# Nanobody variants against the bacterial endonuclease RusA

Target, crossover junction endodeoxyribonuclease RusA: MNYEIFLPFPPTVNHYYVKSRRGIYISKKGRQFREKVADSINEQLPGVVIGDDDRLKVSVTLHPMDKRKRDVDNYNKALLDAITHAGLWGDDSQVDQLFNYRGEIVKGGMCVVKIEPAEEIKSKFG

Starting nanobody: QVQLVESGGGLVQPGRSLRLSCAASGYTFRRSYHAWYRQAPGKQRELVASIISESFIDYADSVKGRFTISRDNGKNTVYLQMNSLKPEDTAVYYCNVGIREYWGQGTQVTVSS

Predicted starting complex, target first:
Amino acid sequence: MNYEIFLPFPPTVNHYYVKSRRGIYISKKGRQFREKVADSINEQLPGVVIGDDDRLKVSVTLHPMDKRKRDVDNYNKALLDAITHAGLWGDDSQVDQLFNYRGEIVKGGMCVVKIEPAEEIKSKFG
Amino acid sequence: QVQLVESGGGLVQPGRSLRLSCAASGYTFRRSYHAWYRQAPGKQRELVASIISESFIDYADSVKGRFTISRDNGKNTVYLQMNSLKPEDTAVYYCNVGIREYWGQGTQVTVSS
């Protein structure tokens, strides 16, 4: 299995969740992101469900909307949660390998997510 | 091999409309980032509109409310409906797939009295 999909630029984890006295909730921005991710996945991969036993290599290329400084790893929690919520895979714990790349600027921002079977990791001492 | 063929350009008066089409082949159409760019003489090629899905569309500020990008997955075609055209919209319009990866030949749009 090998998929490449184009998704909206994710919010940071701090913008995806709202911390309150009663717990942690998905923010309005987070719910909007989830909806757009689900719509995009449904259009790009209609009817595709990755099996619960598959171990995954996920590569995320972020294409920001502007030149502001951004840590490439600040978006993973929101992105993987939204993909899980969309039902493409069973649980983001299936992701064994996660790669983050900084791409060129794109108006409005977006990201490219590539999903592959996880690679075997060989021991240096074995 | 990826092929993109634009059509629908022409000479029109200000305030009129044109619809550009981009016939596409050689890739999985529904799984792609599609965009229209334009280039006026002496200027850099600039984004006009992009589409990933019906709920994920973006426009240059200068064309918002006047231009509409769409696509038909059954016909492998991307469209740009251009309403209320202005002389400033005069340019060669290019279909793009991928993030600035593949381009069509371009179609000339000229808005002039």
């Amino acid at each position: 299995m090998n998929y490449e999909i184009f998704l909206p630029f994710p919010p940071t984890v701090n913008h995806y969740y709202v911390k309150s006295r009663r717990g942690i909730y998905i923010s309005k921005k987070g719910r909007q992101f989830r909806e757009k991710v689900a719509d995009s996945i449904n259009e790009q991969l209609p009817g595709v469900v990755i099996g619960d036993d598959d171990r995954l290599k996920v590569s995320v290329t972020l294409h920001p909307m502007d030149k502001r400084k951004r840590d490439v790893d600040n978006y993973n929690k929101a992105l993987l949660d939204a993909i899980t919520h969309a039902g493409l895979w069973g649980d983001d714990s299936q992701v064994d390998q996660l790669f983050n790349y900084r791409g060129e600027i794109v108006k409005g921002g977006m990201c490219v997510v590539k999903i592959e079977p996880a690679e075997e990791i060989k021991s240096k001492f074995g | 091999q990826v092929q993109l063929v634009e059509s629908g350009g022409g000479l029109v008066q200000p305030g009129r409309s044109l619809r550009l089409s981009c016939a596409a082949s050689g890739y999985t159409f529904r799984r792609s980032y599609h965009a229209w760019y334009r280039q006026a003489p002496g200027k850099q090629r600039e984004l006009v509109a992009s589409i990933i899905s019906e709920s994920f569309i973006d426009y240059a500020d200068s064309v918002k409310g006047r231009f509409t990008i769409s696509r038909d997955n059954g016909k492998n075609t991307v469209y740009l409906q251009m309403n209320s055209l202005k002389p400033e919209d005069t340019a060669v319009y290019y279909c793009n797939v991928g993030i600035r990866e593949y381009w069509g030949q371009g179609t000339q749009v000229t808005v002039s009295s």

The site on the target combined strand residues (E4, F6, L7, H63, M110), a helix (K36, D39, S40, E43, Q44) and loops (P8, L45, P46 and E104 to K107). In the starting model, binder Y33, I52, F56 and I99 lay against target M110, while binder R71 paired with target E43 and binder R100 with target E104.

All structures and effects on binding described here came from computational prediction, and none was measured in a laboratory. Residues are numbered sequentially along each chain, without an antibody numbering scheme. Replacements were all in the binder, and each variant was compared with the reference, the best design up to that point.

## 1. Positions 32, 54 and 58

The replacements were S to K at position 32, E to S at position 54 and D to F at position 58, and predicted affinity was higher. In CDR1, S32 had only grazed target F6, whereas K32 formed a salt bridge with target E4. In CDR2, S54 kept the backbone hydrogen bond to target E43 and added another, while removing a negative charge near that acid. F58 extended the contact with target K107 to G108. Any of these could have contributed, and all were carried into the new reference.

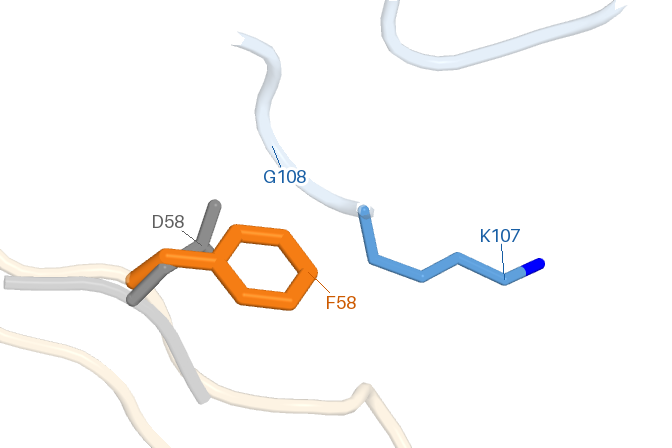
D to F at position 58 beside target K107 and G108, with the old side chain in gray, the new one in orange and target residues in blue. Only one of the repeated predictions is pictured each time, with dashes for its possible hydrogen bonds; the text follows the consensus of the predictions, so the two can differ.

## 2. Positions 31 and 52

With R to S at position 31 and I to T at position 52, the design ranked far worse. R31 had rested on target L45, and I52 on the hydrophobic group of F6, L7 and M110. Smaller, polar side chains probably covered these surfaces poorly, although no reliable binding geometry emerged to confirm it.

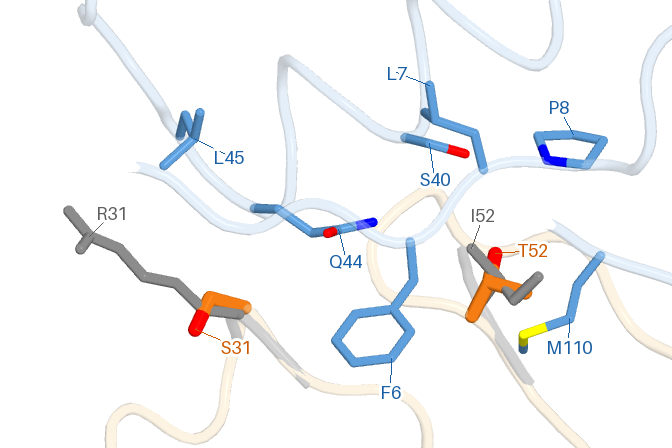
I to T at position 52 and R to S at position 31, overlaid on the earlier pose near target F6, L7, L45 and M110.

## 3. Positions 32 and 99

Combining K to R at position 32 with I to T at position 99 made the modelled interaction much weaker, and the binder's placement became uncertain. Arginine preserved the charge that had paired with target E4, though in a different shape. In CDR3, threonine brought a hydroxyl to the spot where isoleucine had fitted against target F6, H63 and M110, a plausible cost.

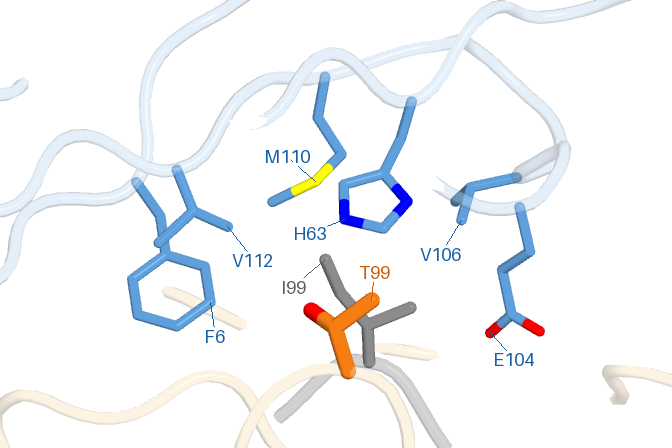
I to T at position 99 with target F6, H63 and M110.

## 4. Positions 30 and 99

This variant carried R to F at position 30 and I to Y at position 99, and it scored far below the reference. F30 lost the contact R30 had made with target P46. Y99 hydrogen-bonded to target E104 and touched V106 and M110, but left F6 and H63. Binder R100 lost its hydrogen bond to the target I105 backbone, binder L47 left K107, and binder E101 came near the like-charged target E4. The larger ring may have disturbed the fit of CDR3.

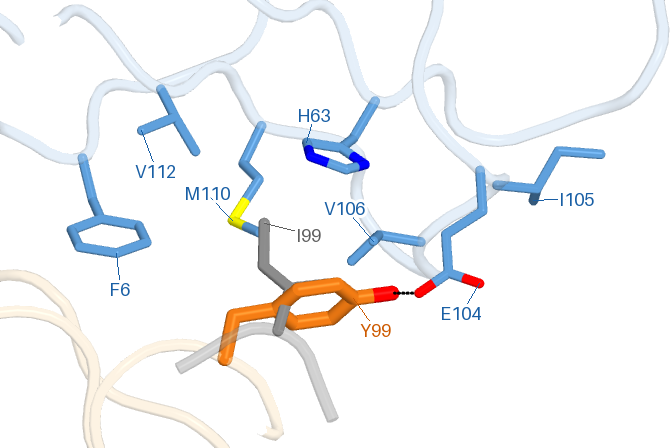
I to Y at position 99 among target F6, H63, E104, V106 and M110.

## 5. Positions 58, 99 and 100

Together, F to N at position 58, I to R at position 99 and R to K at position 100 were predicted to be very damaging. No dependable complex was obtained. The variant gave up the ring lying on target K107 and G108, put a charge at the largely nonpolar F6 and M110 surface, and altered the partner of target E104. These effects could not be separated.

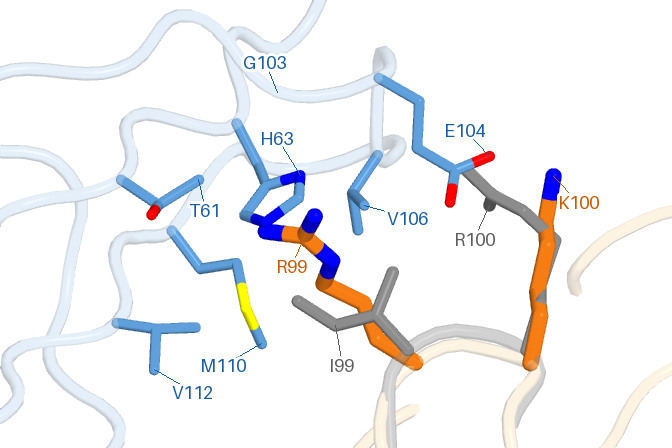
I to R at position 99 and R to K at position 100, superimposed on the earlier pose near target H63, E104 and M110.

## 6. Positions 31 and 99

Predicted affinity was much lower with R to T at position 31 and I to R at position 99, and the model found no convincing arrangement. Arginine at 99 was shared with the previous variant, consistent with a long, charged side chain suiting that spot poorly. Shortening the residue that touched target L45 may also have mattered.

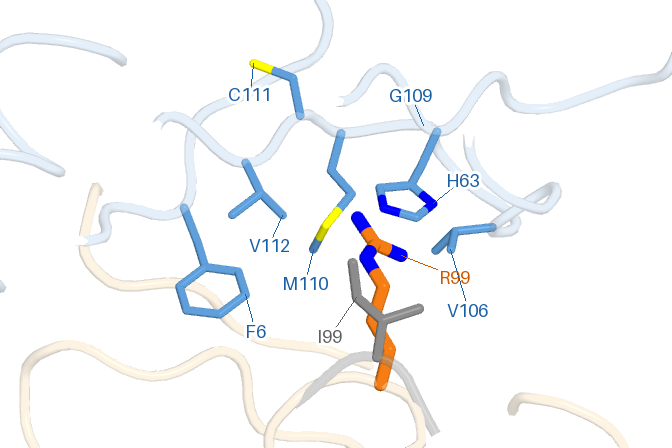
I to R at position 99, overlaid on the earlier pose with target F6, H63 and M110.

## 7. Positions 30 and 33

After R to I at position 30 and Y to W at position 33, the design ranked worse. Residue 30 moved from target P46 to E43, an acid whose charge isoleucine cannot complement. W33 stayed on target F6 but lost M110, suggesting that the bulkier ring fitted less well.

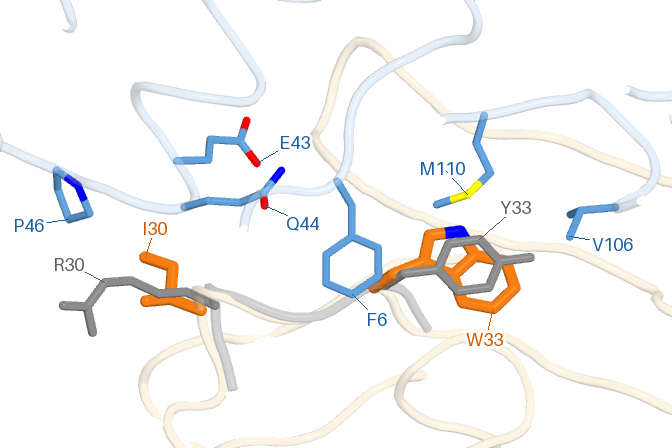
Y to W at position 33 and R to I at position 30 with target F6, E43, P46 and M110.

## 8. Positions 33 and 52

The modelled interaction became much weaker when Y to W at position 33 accompanied I to M at position 52. W33 exchanged target M110 for V106, and M52 kept F6 while losing L7 and M110. The contact of binder L47 with K107 and the hydrogen bond from binder R100 to I105 also disappeared. Both new residues were hydrophobic, so shape seemed to matter as well.

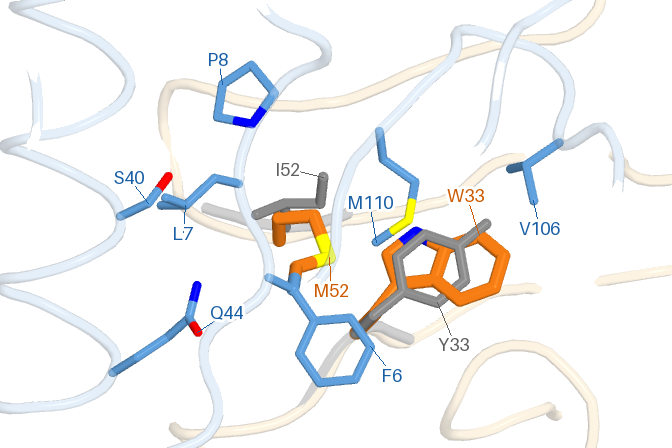
I to M at position 52 and Y to W at position 33 near target F6, L7, V106 and M110.

## 9. Positions 31 and 55

A variant with R to W at position 31 and S to G at position 55 scored far below the reference. Its position on the target was unresolved. Glycine removed the hydroxyl available to bond with target D39, and tryptophan may have been too bulky beside target L45.

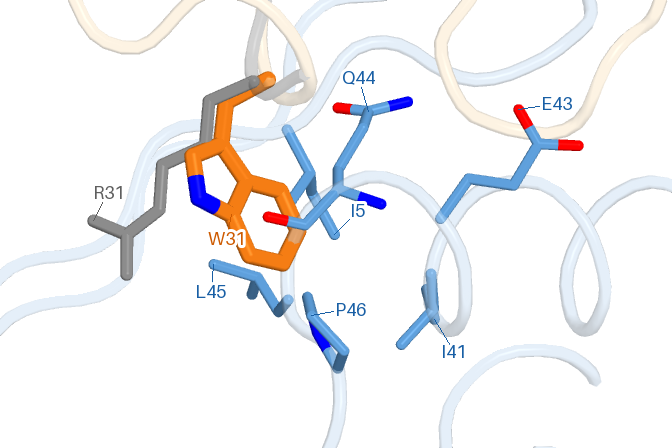
R to W at position 31, placed on the earlier pose near target Q44, L45 and P46.

## 10. Positions 33 and 100

Y to A at position 33 with R to Y at position 100 was predicted to be advantageous. A33 still touched target F6 and M110, so these contacts did not require a ring. Y100 gave up the salt bridge with target E104 but remained against that residue, kept the hydrogen bond to the I105 backbone and reached V106. The added nonpolar contact, or less crowding at 33, may have outweighed the lost charge pair. Both replacements entered the reference.

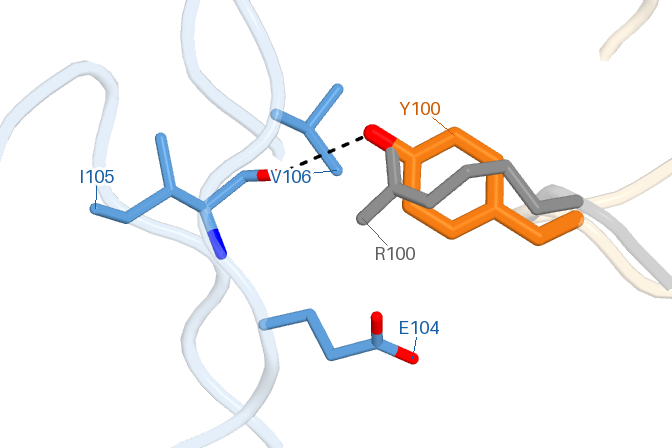
R to Y at position 100 against target E104, I105 and V106.

## 11. Positions 30 and 99

With R to K at position 30 and I to Y at position 99, predicted affinity was far lower, and no trustworthy docking resulted. Lysine retained the charge near target P46. Tyrosine, as in variant 4, was probably too large for the space by target F6, H63 and M110, though it was again not tested alone.

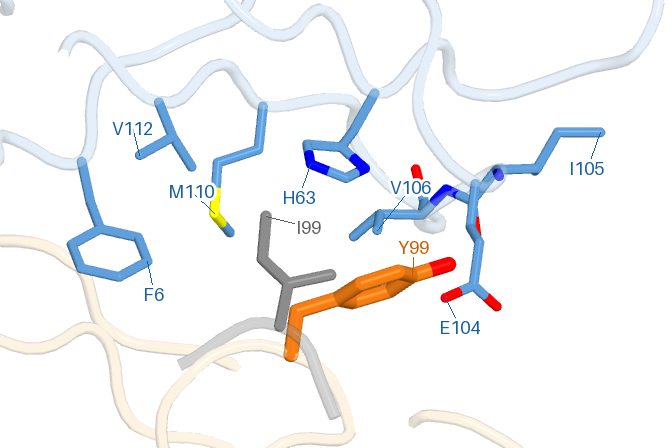
I to Y at position 99, superimposed on the earlier pose with target F6, H63 and M110.

## 12. Positions 30 and 55

The pairing of R to Y at position 30 and S to P at position 55 ranked far worse. The model could not place the binder with certainty. R30 had touched target P46, and S55 had hydrogen-bonded to target D39. Proline cannot donate such a bond and might also have distorted CDR2.

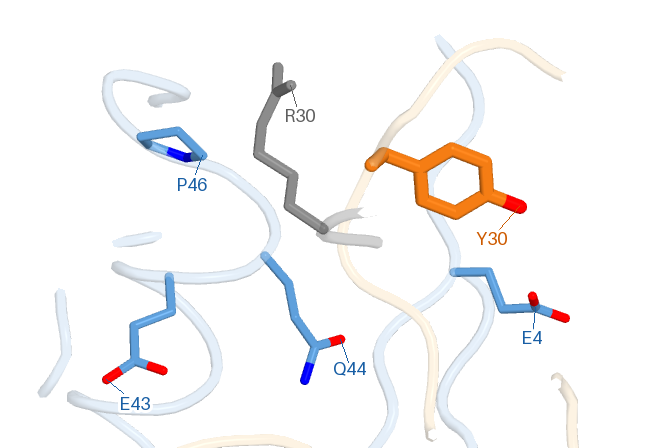
R to Y at position 30, overlaid on the earlier pose near target E43, Q44 and P46.

## 13. Positions 28 and 56

Introducing T to D at position 28 and F to S at position 56 made the modelled interaction stronger. Residue 28 had no consistent target contact in either form. F56 had lain against target P8 and K36, whereas S56 only brushed these and S40. Binder I52 gained a backbone hydrogen bond to target Q44, so removing the ring may have let CDR2 settle against the helix. Both replacements were kept in the reference.

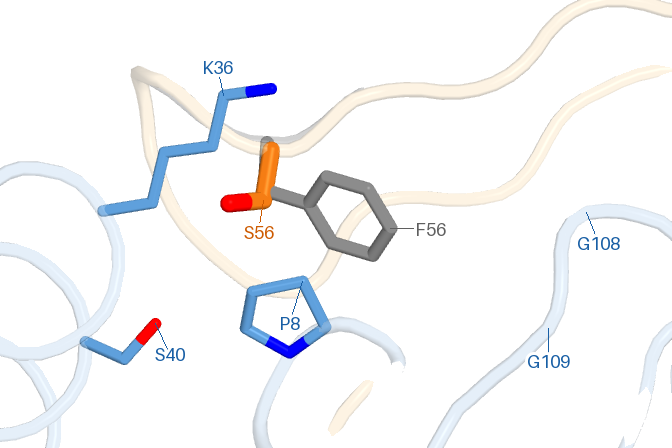
F to S at position 56 with target P8, K36 and S40.

## 14. Positions 32 and 53

K to R at position 32 plus S to D at position 53 was predicted to be strongly damaging, leaving no credible binding mode. K32 had paired with target E4 and touched F6, and arginine may not have reproduced that fit. S53 had sat against target S40, where aspartate would risk repulsion from the nearby D39 and E43.

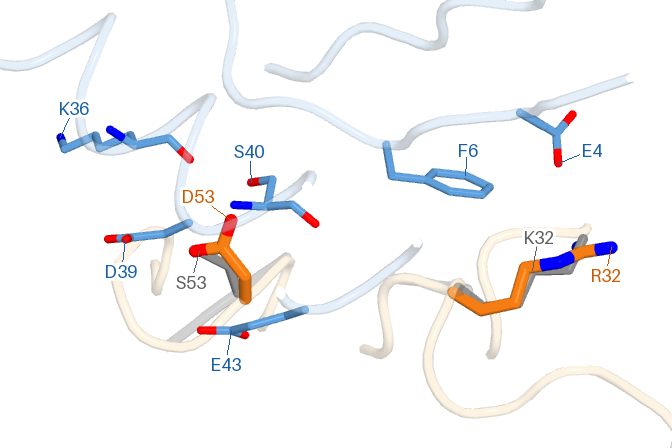
K to R at position 32 and S to D at position 53, placed on the earlier pose near target E4, D39, S40 and E43.

## 15. Positions 30, 52 and 55

The design with R to L at position 30, I to R at position 52 and S to A at position 55 scored far below the reference. It bound differently in the model, with R52 hydrogen-bonding to the backbone of target G87 and L88. L30 and A55 made no lasting contact. Arginine was probably incompatible with the hydrophobic patch of target F6, L7, P8 and M110 that I52 had occupied.

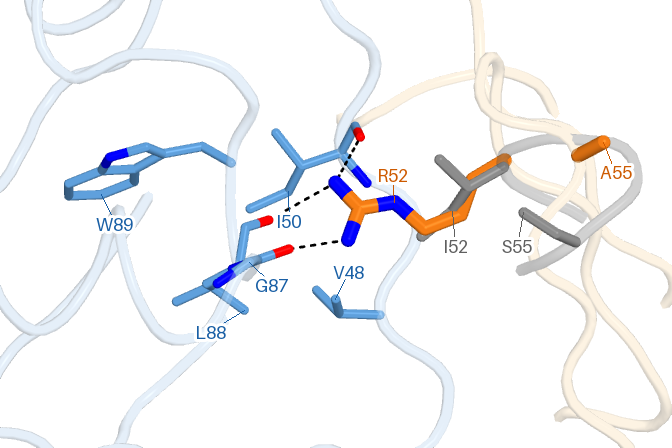
I to R at position 52 and S to A at position 55, with the old binder overlaid on the new pose near target G87 and L88.

## 16. Positions 52 and 53

For I to S at position 52 with S to H at position 53, predicted affinity was much lower and the binder's orientation remained uncertain. Serine likely left the hydrophobic patch around target F6 uncovered, while histidine may have crowded target S40.

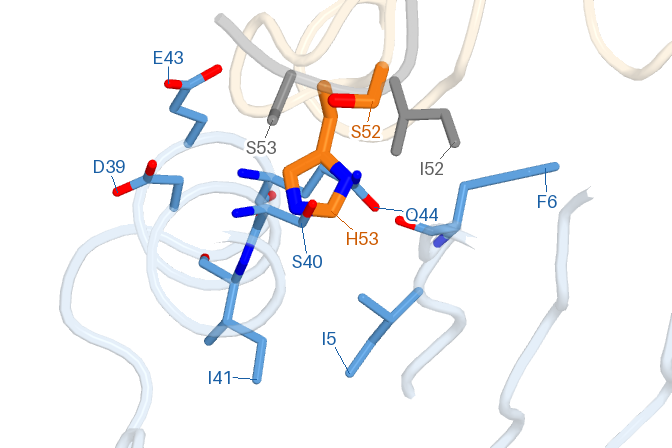
I to S at position 52 and S to H at position 53, superimposed on the earlier pose near target F6, S40 and Q44.

## Final design and target preferences

Variant 13 was the best overall. It ranked far better than the start and had a confidently predicted interface, carrying D28, K32, A33, S54, S56, F58 and Y100.

Final sequence: QVQLVESGGGLVQPGRSLRLSCAASGYDFRRKAHAWYRQAPGKQRELVASIISSSSIFYADSVKGRFTISRDNGKNTVYLQMNSLKPEDTAVYYCNVGIYEYWGQGTQVTVSS

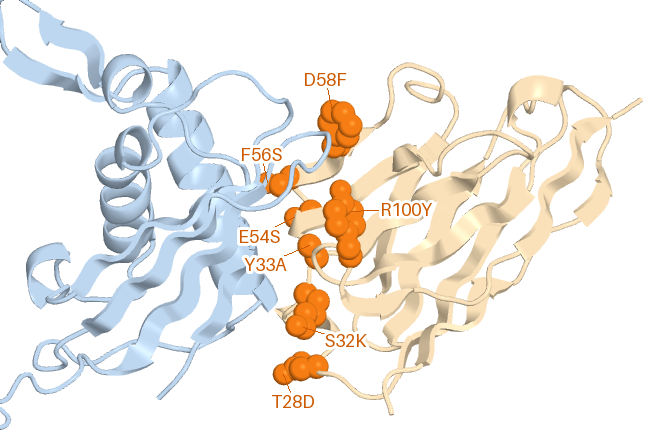
The whole final complex, with the target in pale blue, the binder in pale orange and side chains that differ from the start as orange spheres.

The predictions favored a compact hydrophobic core, with binder I52 and I99 on target F6 and M110 and a small A33 alongside. Around it, they favored aromatic F58 and Y100 on the target's E104 to G108 loop, and small serines at binder positions 53 to 56 facing the helix. Binder K32 and R71 supplied positive partners for target E4 and E43, while R30 and R31 rested on target P46 and L45.

Every variant that replaced I52 or I99 ranked worse, whether the new residue was polar, charged or differently shaped. The predictions also argued against tryptophan at 33, arginine at 32, larger residues at 53, and giving up R30, R31 or S55. Because replacements always came in combination, each preference for a single position remained an inference.